The starting design is a 75-residue helical minibinder, modelled against a DUF6881 domain-containing protein from Streptomyces.

Target: MEYWKVEWLHDFPSEPVIFYSEIGEDGYEVRKVQRYRNGRTLKADELHESGDIGLSEIPVGSIEDVASQPEFSAFVITRDEFEKEWQSAPWPVERK

Starting design: SSPEIIRMAEELARIAADRVAARHPGLTDDQVEELYRILRDEFIRLIEQNGGHAKYIKTDRIINREVRRFLRRFQ

In silico complex, binder last:
């Protein structure tokens, strides 16, 4: 498992500004947390996705590729840092 | 679009469509191939917009939105 924090610099009022990802050995996301500009968070896993948050359908690639993009800052984080965000985030409250 | 971009988009679209199919066994083969074509066209557009590269975060959000839209048609 590897854990990422990705900051997204943009001016969209309704898009997330921070992503936290738990990444499996096969390169797919296992868990994800999104933080919005107002501080609100959402989380997802394979069984709990919504219209606003879902796991990647392709392998995520390298953190260096993400960090090469000017609108992103990307960091490898610890499991404990990820778990703090995961435990505090609510499940999506959406009827699909 | 260049042949390299098309090949990259086809590879990514096949990976994504097959993963969606694995998570949604009620989709028919024809529906999975329709999703593949939708995602291939989206990947081509996104890769061209990003200078020949599939960029994870922005590409991922658009692809997830397209997959969700597609799945809603069958619910």

The binder's first two helices meet a target loop carrying E57 and I58. Its third helix covers the target's hydrophobic strand residues V6, W8, F19 and F72, with salt bridges nearby. Every structure here, and every gain, loss or unchanged outcome, is computed rather than measured.

## Trial 1: Position 15

With the starting design as the baseline, what does I to W at position 15 do?

Result: It is predicted to weaken binding greatly. Binder I15 rests against target I58, where tryptophan may be too bulky, though the variant has no reliable pose.

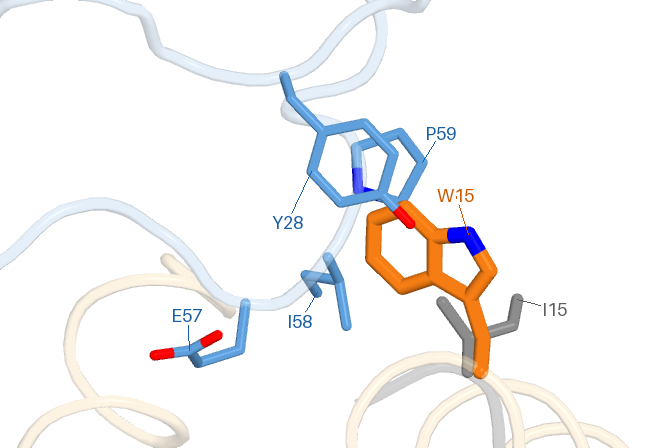
I to W at position 15, overlaid on the baseline pose, with the old side chain gray, the new orange, and target Y28, E57, I58 and P59 blue. Dashes in these pictures mark polar contacts in a single prediction; the text goes by what most predictions agree on, which may be fewer bonds.

## Trial 2: Positions 12, 43, 75

What about L to F at position 12, F to K at 43 and Q to Y at 75?

Result: The set is predicted to be strongly deleterious. Binder F43 packs against target I58, so lysine may spoil a hydrophobic contact, but the variant's placement is uncertain.

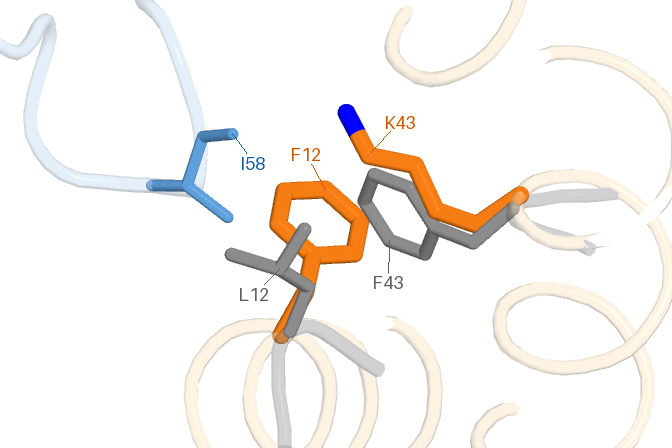
L to F at 12 and F to K at 43, overlaid on the baseline pose beside target I58.

## Trial 3: Positions 19, 64, 68

How do R to M at position 19, N to Y at 64 and R to G at 68 fare?

Result: Predicted binding weakens sharply, and no dependable pose emerges. Binder R19 ordinarily lies against target Y28 and E57, and binder R68 against target S50 and G51; losing either could matter.

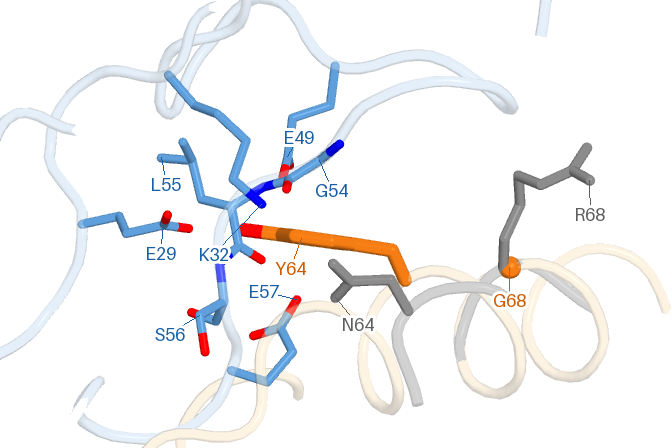
N to Y at 64 and R to G at 68, overlaid on the baseline pose near target E49 and G54.

## Trial 4: Positions 16, 57, 61

What follows from A to W at position 16, I to D at 57 and R to V at 61?

Result: They are predicted to be highly deleterious. The new contacts are unclear, but aspartate plausibly suits target V6, F19 and F72 poorly, and valine cannot reproduce binder R61's salt bridge to target E15.

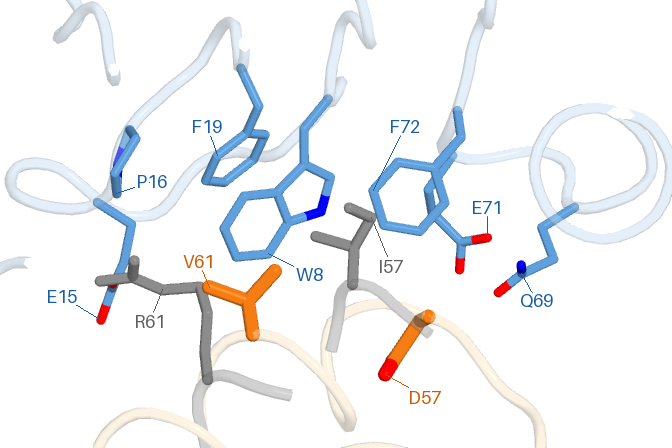
R to V at 61 and I to D at 57, with target E15, F19 and F72.

## Trial 5: Position 64

What does N to H at position 64 do?

Result: It is predicted to strengthen binding, and joins the baseline. Where asparagine only grazes the target, histidine hydrogen-bonds to the backbone of target S50 and packs against I53 and G54. The larger polar ring seems to reach this loop better.

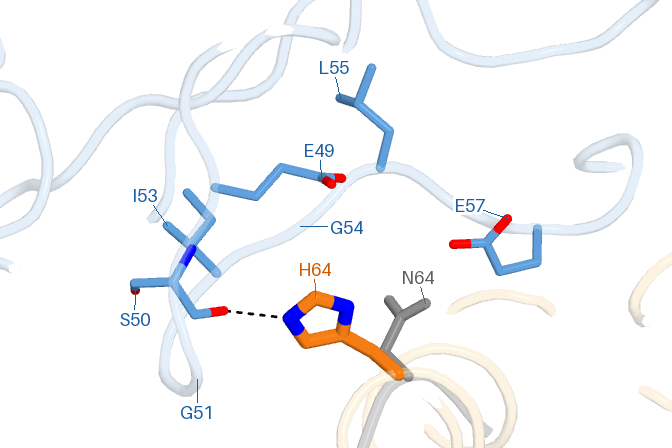
N to H at 64, with target S50, I53 and G54.

## Trial 6: Positions 19, 43, 64

What about R to W at position 19, F to Y at 43 and H to Q at 64?

Result: A large loss of binding is predicted. Removing the histidine may cost its loop contacts, but without a trustworthy pose the cause stays open.

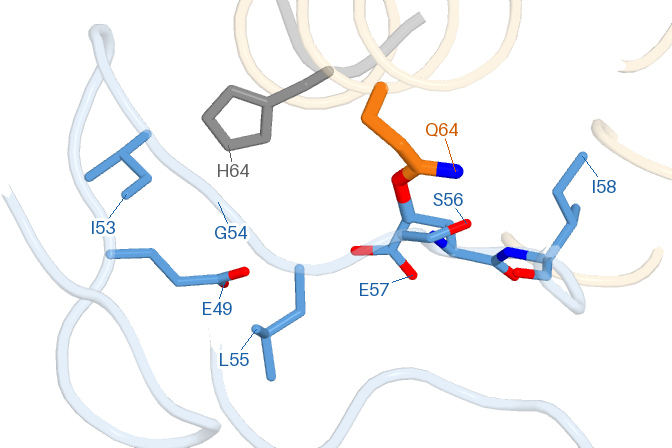
H to Q at 64, with target I53 and G54.

## Trial 7: Positions 12, 57, 60

How do L to D at position 12, I to K at 57 and D to I at 60 fare?

Result: They are predicted to weaken binding. Binder K57 pairs with target E29, but loses target V6 and W8 and approaches the target's like-charged K32. Binder D12 hardly reaches target I58, and binder I60 cannot keep the hydrogen bond to target S56.

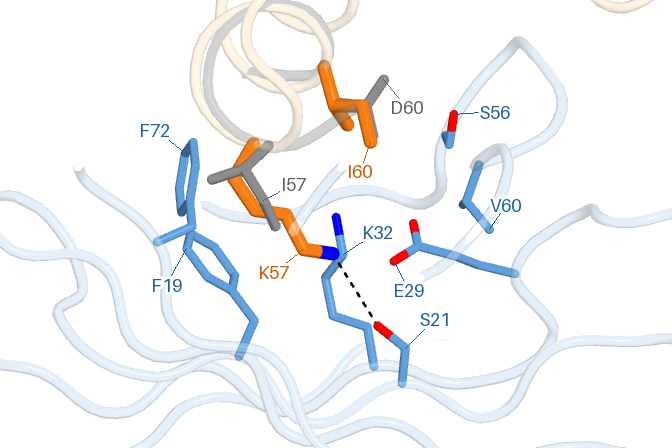
I to K at 57 and D to I at 60, with target E29, K32 and S56.

## Trial 8: Positions 19, 43, 60

What happens with R to L at position 19, F to Y at 43 and D to P at 60?

Result: The combination is predicted to be severely deleterious, leaving no convincing pose. Proline removes the side chain that hydrogen-bonds to target S56 and may distort the binder's third helix.

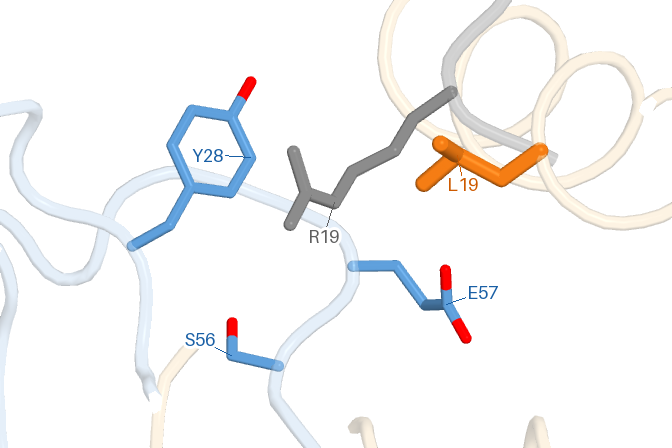
R to L at 19, with target Y28, S56 and E57.

## Trial 9: Positions 19, 55, 67

What of R to I at position 19, K to R at 55 and V to R at 67?

Result: They are predicted to weaken binding greatly, with the arrangement unresolved. Binder R19's contacts with target Y28 and E57 may again be missed, though this mutation is not isolated.

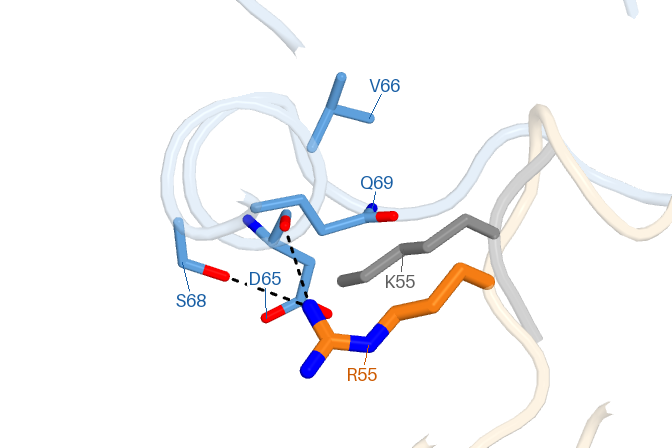
K to R at 55, with target D65 and Q69.

## Trial 10: Positions 12, 20, 23

How about L to V at position 12, V to E at 20 and R to N at 23?

Result: The predicted effect is strongly deleterious. No pose is credible, but binder E20 could repel target E57, while asparagine gives up binder R23's salt bridges to target E49 and E57.

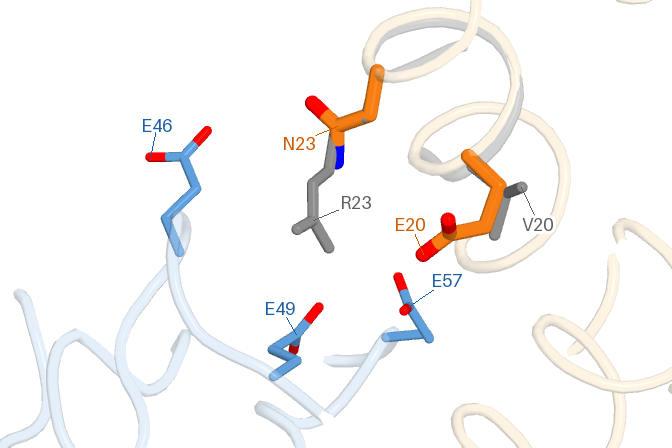
R to N at 23 and V to E at 20, overlaid on the baseline pose near target E46, E49 and E57.

## Trial 11: Positions 15, 23, 56

What do I to Y at position 15, R to H at 23 and Y to W at 56 do?

Result: Much weaker binding is predicted. Larger rings might crowd the contacts of binder I15 with target I58 and binder Y56 with target V60 and V66, though the geometry is uncertain.

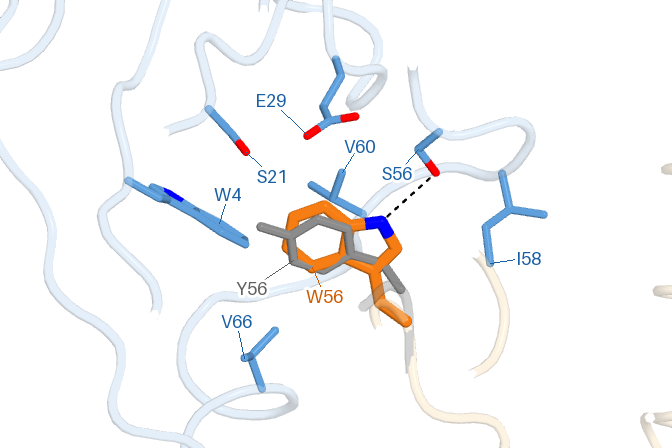
Y to W at 56, with target S21, V60 and V66.

## Trial 12: Positions 12, 16, 56

What about L to E at position 12, A to Q at 16 and Y to I at 56?

Result: These are predicted to be very deleterious, and the binder cannot be placed reliably. Glutamate may suit target I58 poorly, and glutamine may crowd target E57.

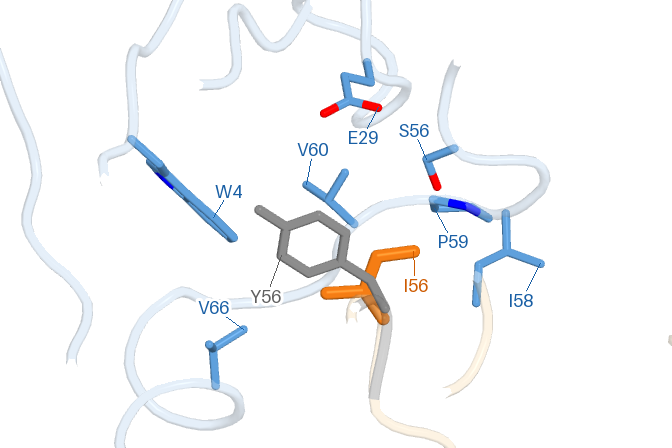
Y to I at 56, with target V60 and V66.

## Trial 13: Positions 55, 56, 60

How do K to Y at position 55, Y to N at 56 and D to Q at 60 fare?

Result: They are predicted to strengthen binding greatly, and all enter the baseline. Where lysine touched target Q69, binder Y55 spreads across target I58 through G61, its backbone hydrogen-bonding to Q69. Binder N56 trades target S21, V60 and V66 for F72 and a hydrogen bond to Q69. Shifting the aromatic ring may seat this binder loop better, while binder Q60 removes a like charge near target E29.

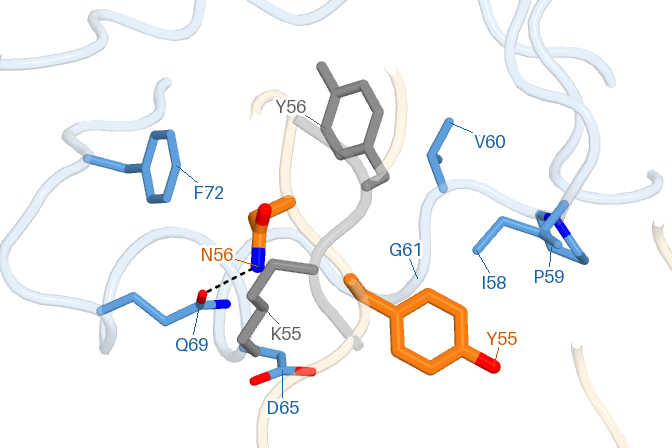
K to Y at 55 and Y to N at 56, with target I58, V60, Q69 and F72.

## Trial 14: Positions 57, 60, 62

What follows from I to P at position 57, Q to D at 60 and I to A at 62?

Result: The trio is predicted to be beneficial and is carried forward. Proline, often comfortable at a helix start, keeps target V6 and F19 and adds F72. Binder D60 forms a salt bridge with target K32 and a hydrogen bond with S56, perhaps offsetting nearby E29. Binder position 62 makes no steady contact either way.

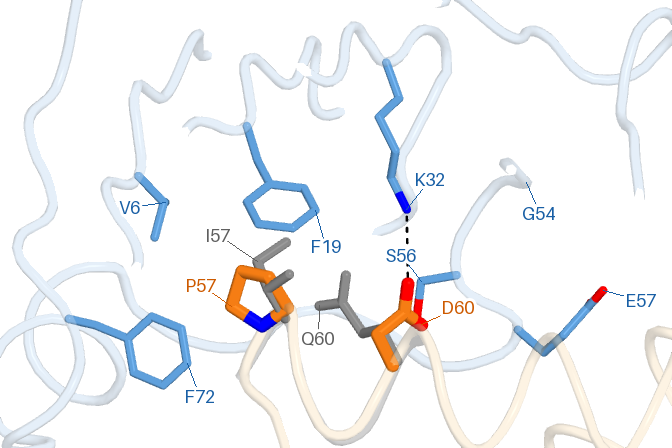
Q to D at 60 and I to P at 57, with target K32, S56 and F72.

## Trial 15: Positions 16, 60, 61

What happens with A to D at position 16, D to N at 60 and R to M at 61?

Result: Binding is predicted to weaken. Charge is a likely reason: salt bridges to target K32 and E15 disappear, and binder D16 sits beside the target's acidic E57.

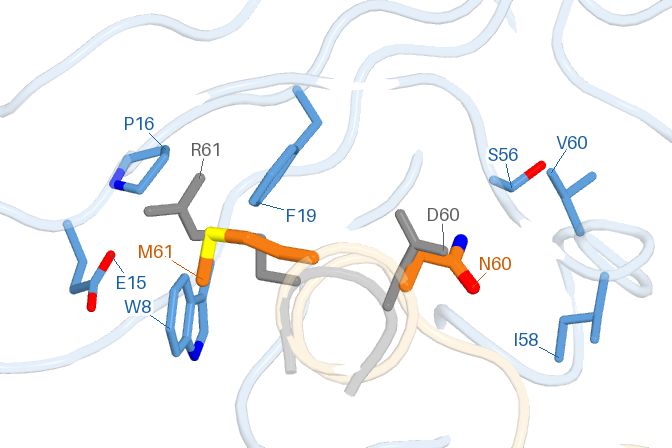
R to M at 61 and D to N at 60, with target E15, F19 and S56.

## Trial 16: Positions 53, 57, 58

What of H to R at position 53, P to I at 57 and K to L at 58?

Result: They are predicted to be strongly deleterious. Isoleucine touches the same residues as proline, so suspicion falls on losing binder H53's hydrogen bond to target D65 and binder K58's salt bridge to target E71.

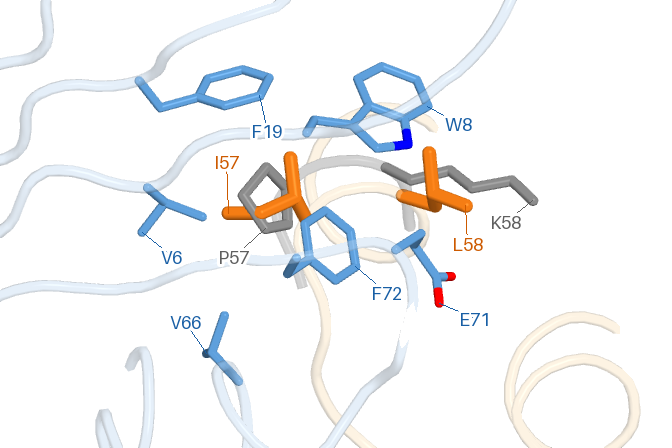
P to I at 57 and K to L at 58, with target W8, E71 and F72.

## Trial 17: Position 23

What does R to N at position 23 do alone?

Result: It is predicted to be roughly neutral, and the baseline stands. Asparagine merely brushes target E46 and loses the salt bridge to target E57, perhaps tolerably because binder R19 also supplies one.

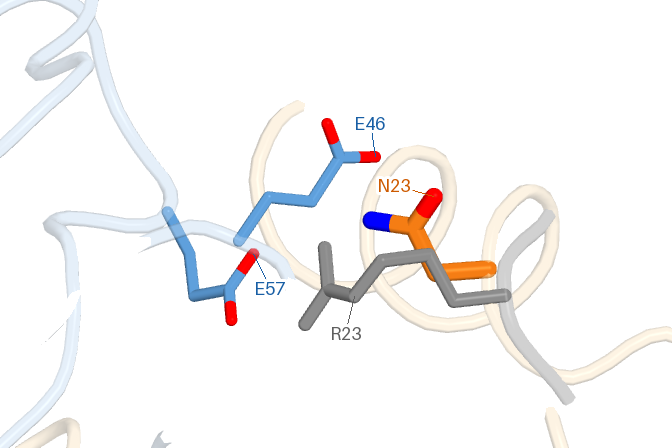
R to N at 23, with target E46 and E57.

## What this target wants

The best design comes from trial 14 and is predicted to bind far more strongly than the start. It carries the new residues Y55, N56, P57, A62 and H64.

Final design: SSPEIIRMAEELARIAADRVAARHPGLTDDQVEELYRILRDEFIRLIEQNGGHAYNPKTDRAIHREVRRFLRRFQ

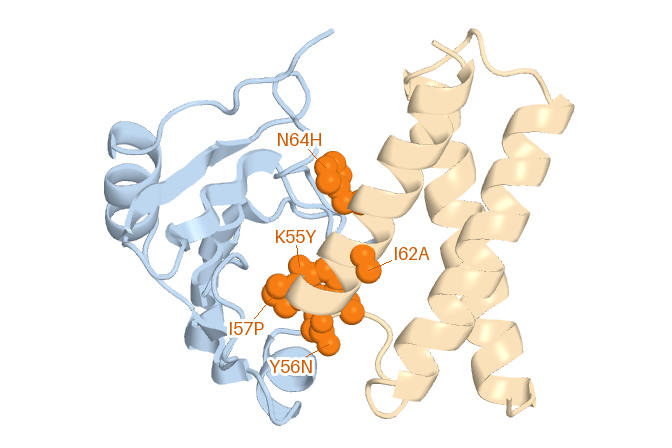
The final complex, with the target pale blue, the binder pale orange and side chains that differ from the start as orange spheres.

The predictions favor hydrophobic binder residues L12, I15 and F43 around target I58, with small A16, nonpolar V20 and positive R19 facing target E57. In the binder's loop, they favor aromatic Y55 between hydrogen-bonding H53 and N56. On the third helix, they favor nonpolar P57 over the target's strands, H64 against the target's S50 loop, and K58, D60 and R61 paired with target E71, K32 and E15 respectively.

Only binder positions 15, 23 and 64 are changed alone, so the other preferences are inferred from grouped mutations. Within that limit, the predictions argue against tryptophan at 15, charge on the hydrophobic patches, acids beside target E57, and stripping the third helix of its salt bridges.